# Nanobody mutants against a DUF6145 family protein

The nanobody (VHH) covered a largely helical surface near the C-terminus of a bacterial DUF6145 family protein, where aliphatic and aromatic side chains lay among charged, mostly acidic residues. All structures were models, and each gain, loss or retention of binding was computed rather than measured.

Target sequence: MYQDKVTLCGSNAYEKKYYLNPDFSGLPEQIKQELQIACVLFTAEVGGVLTLEFDEEGKLNFVTHVEDNDFFYDEIGSELMIKKLRQEKQDFWESLELYYKIFLLGEDEV

Starting nanobody: QVQLVESGGGMVQPGGSLRLSCAASGFTFNDNHMSWVRRAPGKGPEWVSTIFPAPGLISYAESVEGRFTISRDNAKNTLYLQMNSLKPEDTALYYCAKVSLSNGRPRFQYWGQGTQVTVSS

Co-folded model of the target and the binder:
Amino acid sequence: MYQDKVTLCGSNAYEKKYYLNPDFSGLPEQIKQELQIACVLFTAEVGGVLTLEFDEEGKLNFVTHVEDNDFFYDEIGSELMIKKLRQEKQDFWESLELYYKIFLLGEDEV
Amino acid sequence: QVQLVESGGGMVQPGGSLRLSCAASGFTFNDNHMSWVRRAPGKGPEWVSTIFPAPGLISYAESVEGRFTISRDNAKNTLYLQMNSLKPEDTALYYCAKVSLSNGRPRFQYWGQGTQVTVSS
Repeated sequence: MYQDKVTLCGSNAYEKKYYLNPDFSGLPEQIKQELQIACVLFTAEVGGVLTLEFDEEGKLNFVTHVEDNDFFYDEIGSELMIKKLRQEKQDFWESLELYYKIFLLGEDEV
Repeated sequence: QVQLVESGGGMVQPGGSLRLSCAASGFTFNDNHMSWVRRAPGKGPEWVSTIFPAPGLISYAESVEGRFTISRDNAKNTLYLQMNSLKPEDTALYYCAKVSLSNGRPRFQYWGQGTQVTVSS
């Protein structure tokens, strides 16, 4: 009923699995590969689960989830690594957010 | 100083084709999202298409999907719009725009006078 958030993709270091939302399977292969590489490398370095999702306003968010018994997980380090990931690929993330907002949300106030 | 100069418009019969160009200068063209926007007589501006720096990432308005093709030549700092199967409703002044996020919203910026496309019945 509500569609407040739309998952784009995610990586789970506990299960060693990557997920891409099938609604985005039509993205160019290079874009899908870049998403997978970025997410998988993040969780390989940081552990836990990383989910990329669009919120109600169409903003792309990086959301982490950690199992309660993961005593090796560094929460402060993961937030610093998220900032690093955003900065290093800033143009890539902005392109995905604009693509989502203009094309999928219809935010074309030209 | 930023400049966008549209060209390639003209008069064409329904079913015809035209190729629009937009020469860009004054910014790093390769890193920017670029759009075509058109303004038909008596109507407000309408988004047509956007091309992104990410390879292959392109979007089209439903009204032009399958008929128009946006492309860019980063070596020449030029944006293109190949328009095929033109219809009278495609008659408009066509602008190219540089697009960015501003306060979480798409912002379309224009510097050119546009190029006129007229599809005469």

Residues are numbered sequentially along each chain, not by an antibody scheme. Each mutant carried a replacement in the binder and was compared with the template, the best design up to that point.

## 1. Phe52 to Trp

Phe52, in the binder's CDR2 loop, rested against target Ser95, Leu98 and Tyr99. Its replacement by Trp was predicted to be severely damaging. The mutant could not be placed reliably on the target, possibly because the larger indole did not fit the space occupied by the phenyl ring.

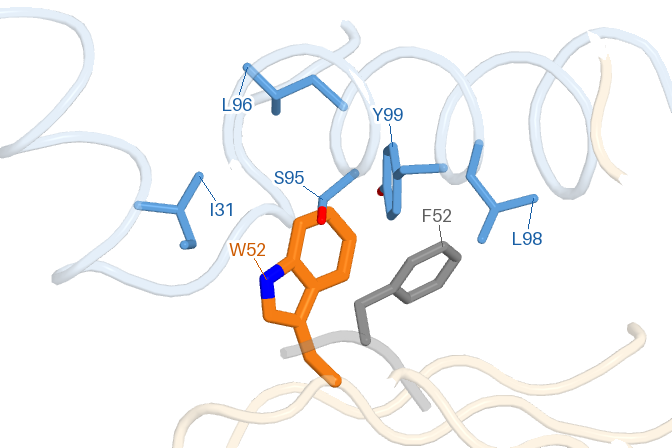
Phe52 to Trp near target Ser95, Leu98 and Tyr99, with the old side chain gray, the new one orange and target residues blue. Dashes in these pictures mark polar contacts in a single prediction; the text goes by what most predictions agree on, which may be fewer bonds.

## 2. Phe52 to Leu

Leu replaced the same ring that lay on target Ser95, Leu98 and Tyr99. Predicted affinity was lower, and the binding arrangement was uncertain. Leu is hydrophobic but smaller and branched, suggesting that this site needed the right shape as well as a nonpolar surface.

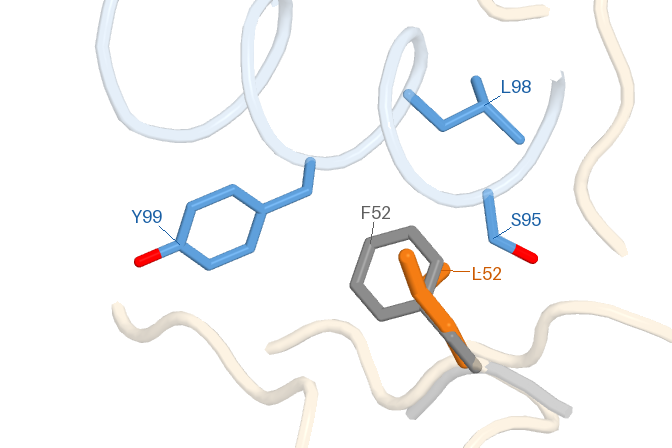
Phe52 to Leu beside target Ser95, Leu98 and Tyr99.

## 3. Leu101 to Arg

Leu101 in CDR3 touched target Glu94, Glu97 and Leu98 and made a backbone hydrogen bond to Glu94. With Arg in its place, predicted binding was much weaker. No dependable complex emerged. Although Arg could in principle pair with the glutamates, compact nonpolar contact with target Leu98 may have mattered more.

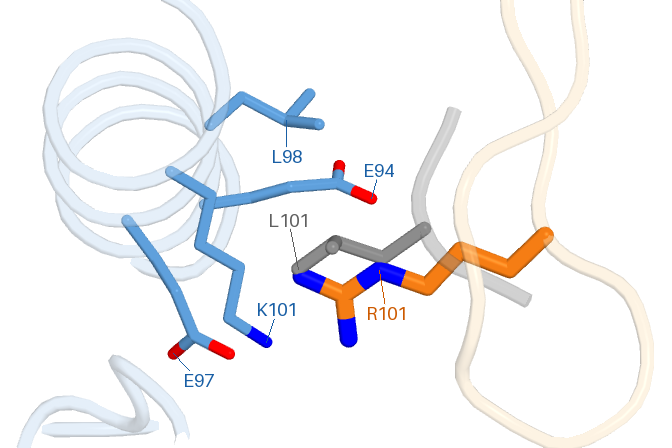
Leu101 to Arg, laid onto the template's pose, with target Glu94, Glu97, Leu98 and Lys101.

## 4. Ser59 to Tyr

Ser59 in CDR2, which sat against target Tyr99 and Phe103, was changed to Tyr. The mutant was far inferior by the score and had no well-defined position on the target. The two target rings probably left room for a small side chain but not for another ring.

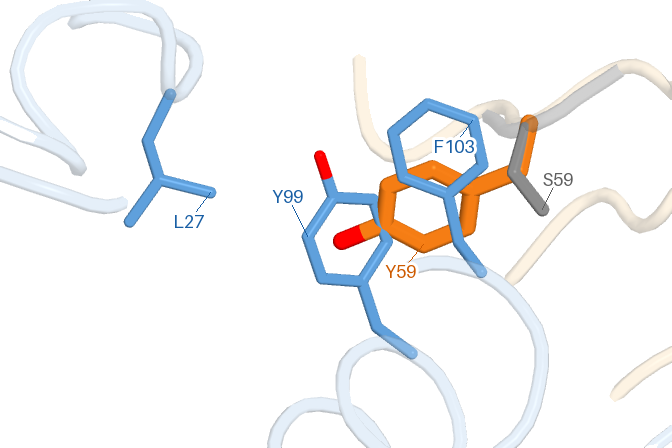
Ser59 to Tyr, superimposed on the template's pose, with target Leu27, Tyr99 and Phe103.

## 5. Phe52 to Gly

Changing Phe52 to Gly removed the side chain that covered target Ser95, Leu98 and Tyr99. Predicted affinity was much lower, and the model gave no trustworthy interface. Gly presumably left a hydrophobic gap and loosened the loop. Together with Trp and Leu, this pointed to a close fit for Phe.

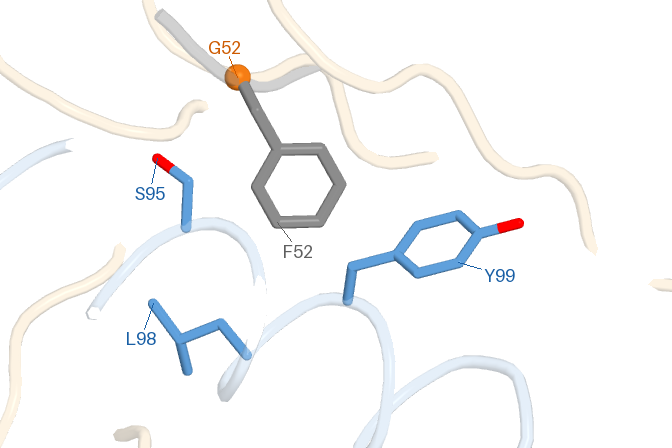
Phe52 to Gly, laid onto the template's pose, with target Ser95, Leu98 and Tyr99.

## 6. Leu101 to Tyr

Tyr took the place of Leu101, which contacted target Glu94, Glu97 and Leu98. The replacement was predicted to be highly damaging. New contacts could not be assigned with confidence, but a long, rigid phenol may have fitted the helix surface less well than Leu.

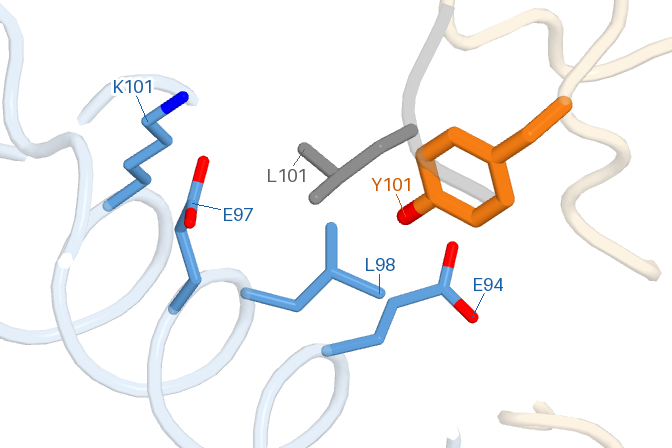
Leu101 to Tyr, overlaid on the template's pose, with target Glu94, Glu97, Leu98 and Lys101.

## 7. His33 to Phe

His33 in CDR1 formed a hydrogen bond with target Glu94 and lay against Glu94, Ser95 and Leu98. Phe at this position gave far weaker predicted binding, with no reliable binding mode. Its ring cannot donate the hydrogen bond that imidazole can, a plausible liability beside a carboxylate.

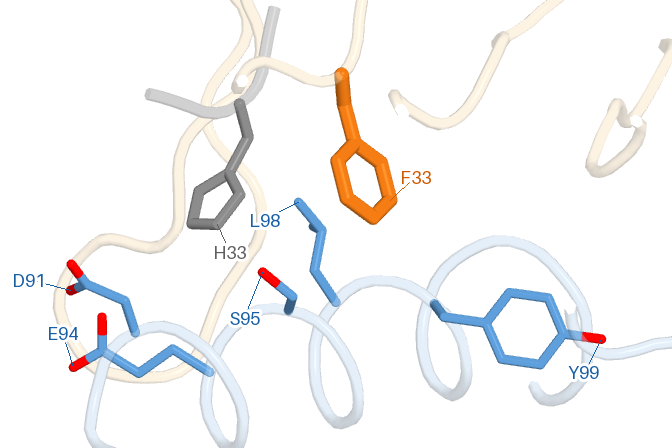
His33 to Phe near target Glu94, Ser95 and Leu98.

## 8. Asn103 to Ser

Asn103 in CDR3, which had no consistent contact with the target, was shortened to Ser. This was predicted to be strongly advantageous, and the mutant became the template.

Ser103 made no lasting contact either, but the interface shifted elsewhere. Binder Thr50 reached target Ile102, and binder Pro106 met target Lys101 and Leu105. Binder Asp31 no longer sat near the like charge of target Asp91, while packing was lost between binder His33 and target Glu94 and between binder Trp47 and target Asp108. The benefit was probably indirect, perhaps through the conformation of CDR3.

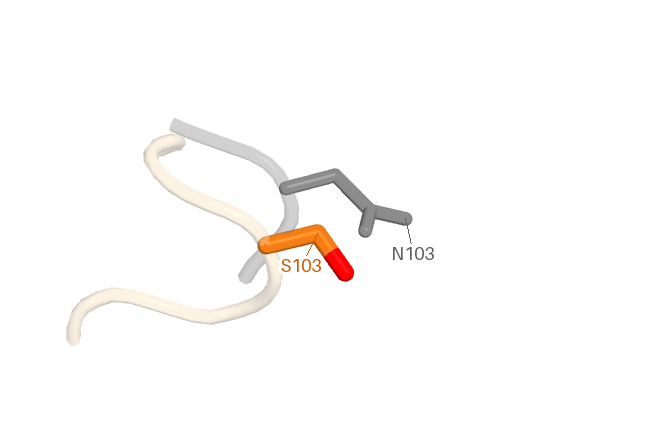
Asn103 to Ser, with no target residue close enough to be drawn.

## 9. Gly56 to Tyr

Gly56 in CDR2 only grazed target Pro28. When it was replaced by Tyr, predicted affinity was markedly lower.

The new ring lay on target Pro28 and Gln30. Some contacts appeared elsewhere, including binder Trp47 with target Asp108, but binder Thr50 left target Ile102, and binder Pro106 and Phe108 left target Leu105. The added bulk, or the loss of glycine's backbone freedom, may have shifted the whole binder.

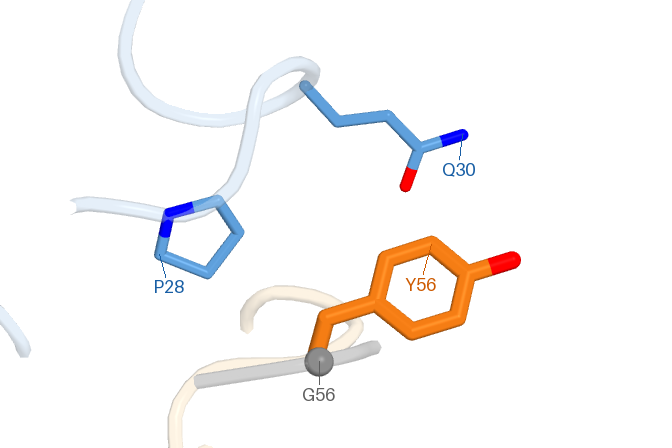
Gly56 to Tyr beside target Pro28 and Gln30.

## 10. Phe52 to Leu with Ser103

Leu was substituted for Phe52, the partner of target Ser95, Leu98 and Tyr99, in the template that now carried Ser103. By the score, the mutant was far inferior. Its placement on the target was unresolved, and the altered CDR3 apparently did not relieve the need for a phenyl ring here.

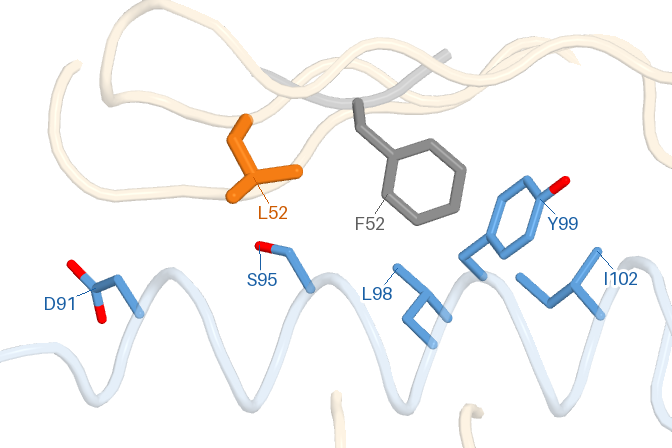
Phe52 to Leu among target Ser95, Leu98, Tyr99 and Ile102.

## 11. Pro53 to Lys

Pro53 in CDR2, which made no persistent target contact, was exchanged for Lys. Predicted binding was stronger, and Lys53 was carried forward with Ser103.

Lys53 lay along target Asp91, formed salt bridges with Asp91 and Glu94, and made a backbone hydrogen bond to Ser95. Its neighbour Ala54 gained contact with target Phe92 and its own backbone hydrogen bond to Ser95. A long, positive side chain likely suited this acidic patch, and removing proline may also have freed the backbone to approach the helix.

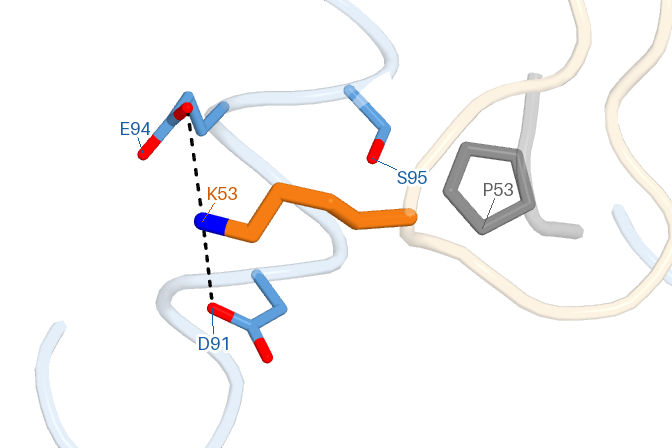
Pro53 to Lys with target Asp91, Glu94 and Ser95.

## 12. Ala54 to Ser

Ser added a hydroxyl to Ala54, which touched target Phe92 and bonded through its backbone to target Ser95. The replacement was predicted to be very damaging.

The backbone bond survived, but the Phe92 contact did not. Binder Pro55 also lost a backbone hydrogen bond to target Gln30, and binder Leu57 parted from target Pro28. A polar group was probably poorly accommodated against the aromatic ring, disturbing the adjacent loop.

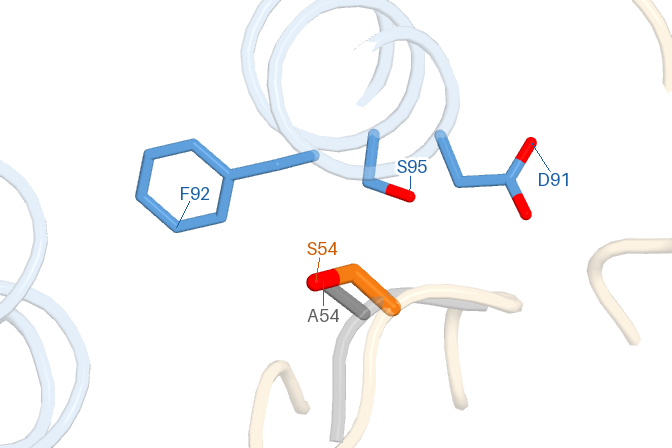
Ala54 to Ser near target Asp91, Phe92 and Ser95.

## 13. Lys53 to Thr

Thr replaced Lys53, which paired with target Asp91 and Glu94 and made a backbone hydrogen bond to Ser95. The mutant had lower predicted affinity.

Thr53 hydrogen-bonded to target Ser95 but formed no salt bridges. Among other shifts, binder Ala54 lost target Phe92, and binder Leu57 lost target Pro28. The result supported a role for the charge and reach of Lys beyond the mere absence of proline.

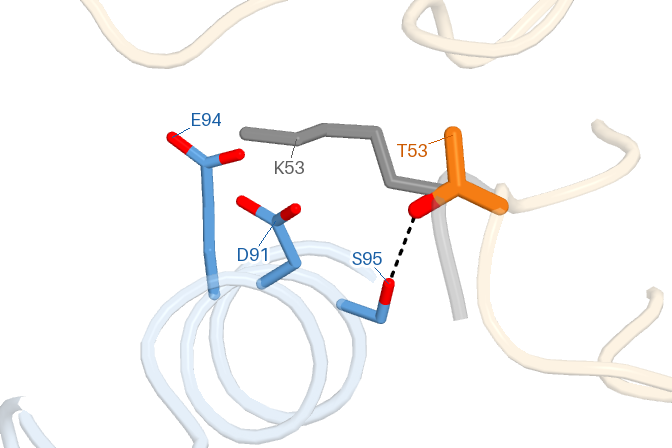
Lys53 to Thr beside target Asp91, Glu94 and Ser95.

## 14. Leu101 to Tyr with Lys53 and Ser103

In this template, binder Leu101 rested on target Glu97, Leu98 and Lys101. Changing it to Tyr made predicted binding much weaker.

Tyr101 touched target Leu98 and hydrogen-bonded to its backbone, but no longer met Glu97 or Lys101, and binder Phe108 lost target Ile102. The new bond apparently did not compensate for poorer packing along CDR3.

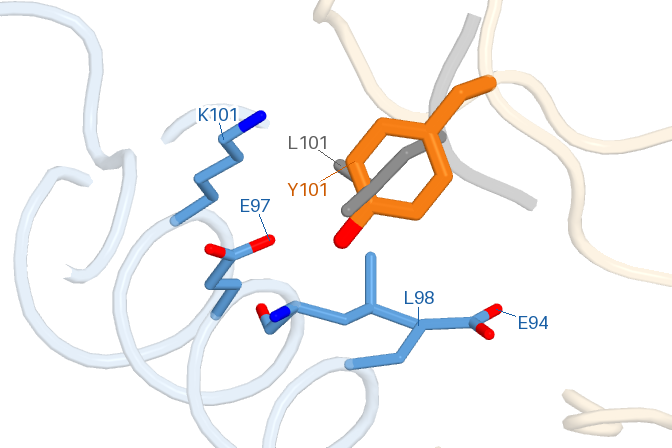
Leu101 to Tyr with target Glu94, Glu97, Leu98 and Lys101.

## 15. Ile58 to Thr

Ile58 in CDR2, in marginal contact with target Tyr99, was replaced by Thr. The mutant was superior by the score and became the template.

Thr58 likewise only brushed Tyr99, and binder Leu57 lost contact with target Leu96. Thr keeps the branched shape of Ile while adding polarity, but the contacts did not explain the gain.

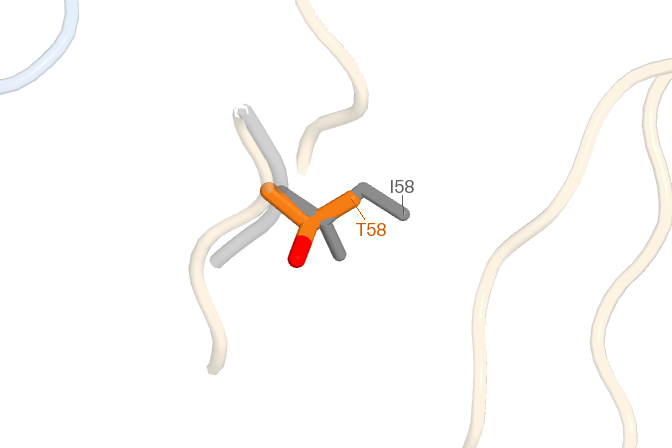
Ile58 to Thr, with no target residue near enough to be shown.

## 16. Ser59 to Tyr with Lys53, Thr58 and Ser103

Ser59, now next to Thr58, still lay against target Tyr99 and Phe103 when it was changed to Tyr. Predicted affinity was far lower, and no convincing complex was obtained. As in the starting design, crowding against the target's rings was the likely cause.

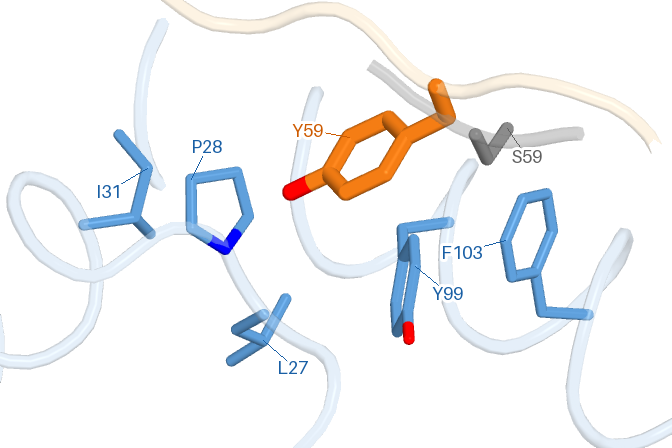
Ser59 to Tyr near target Leu27, Pro28, Ile31, Tyr99 and Phe103.

## The final design and its interface

The best design was mutant 15, which combined Asn103 to Ser, Pro53 to Lys and Ile58 to Thr. It was far superior to the start by the score, and its interface was modelled with confidence.

Final nanobody: QVQLVESGGGMVQPGGSLRLSCAASGFTFNDNHMSWVRRAPGKGPEWVSTIFKAPGLTSYAESVEGRFTISRDNAKNTLYLQMNSLKPEDTALYYCAKVSLSSGRPRFQYWGQGTQVTVSS

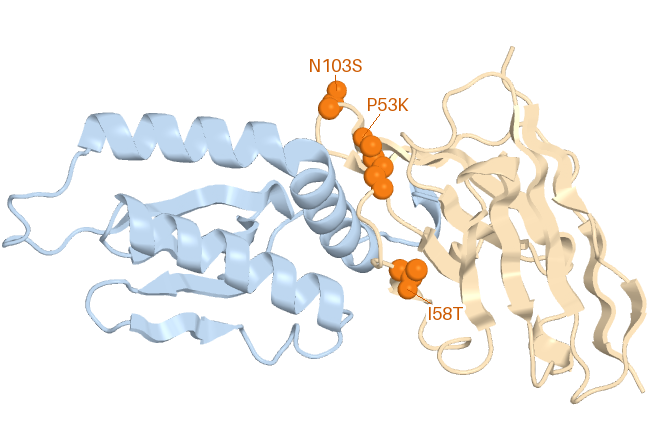
The whole final complex, with the target pale blue, the binder pale orange and the side chains that differ from the start as orange spheres.

The predictions favored a closely fitted nonpolar centre, with binder Phe52 on target Leu98, Tyr99 and Ile102, and binder Leu101 on target Glu97 and Leu98. Binder Leu57, Pro106 and Phe108 and framework residues Val37, Pro45 and Trp47 extended this surface, although none was varied. At the acidic edge formed by target Asp91 and Glu94, the preferred binder residues were a positive Lys53 and a hydrogen-bonding His33.

Small side chains were favored opposite target rings: nonpolar Ala54 against Phe92, and Ser59 against Tyr99 and Phe103. Binder Ser103 and Thr58 were preferred despite little or no direct contact. The predictions argued against resizing Phe52, placing Tyr at binder positions 56, 59 or 101, introducing Arg at 101, adding a hydroxyl at 54, or giving up the polar partners of the acidic edge.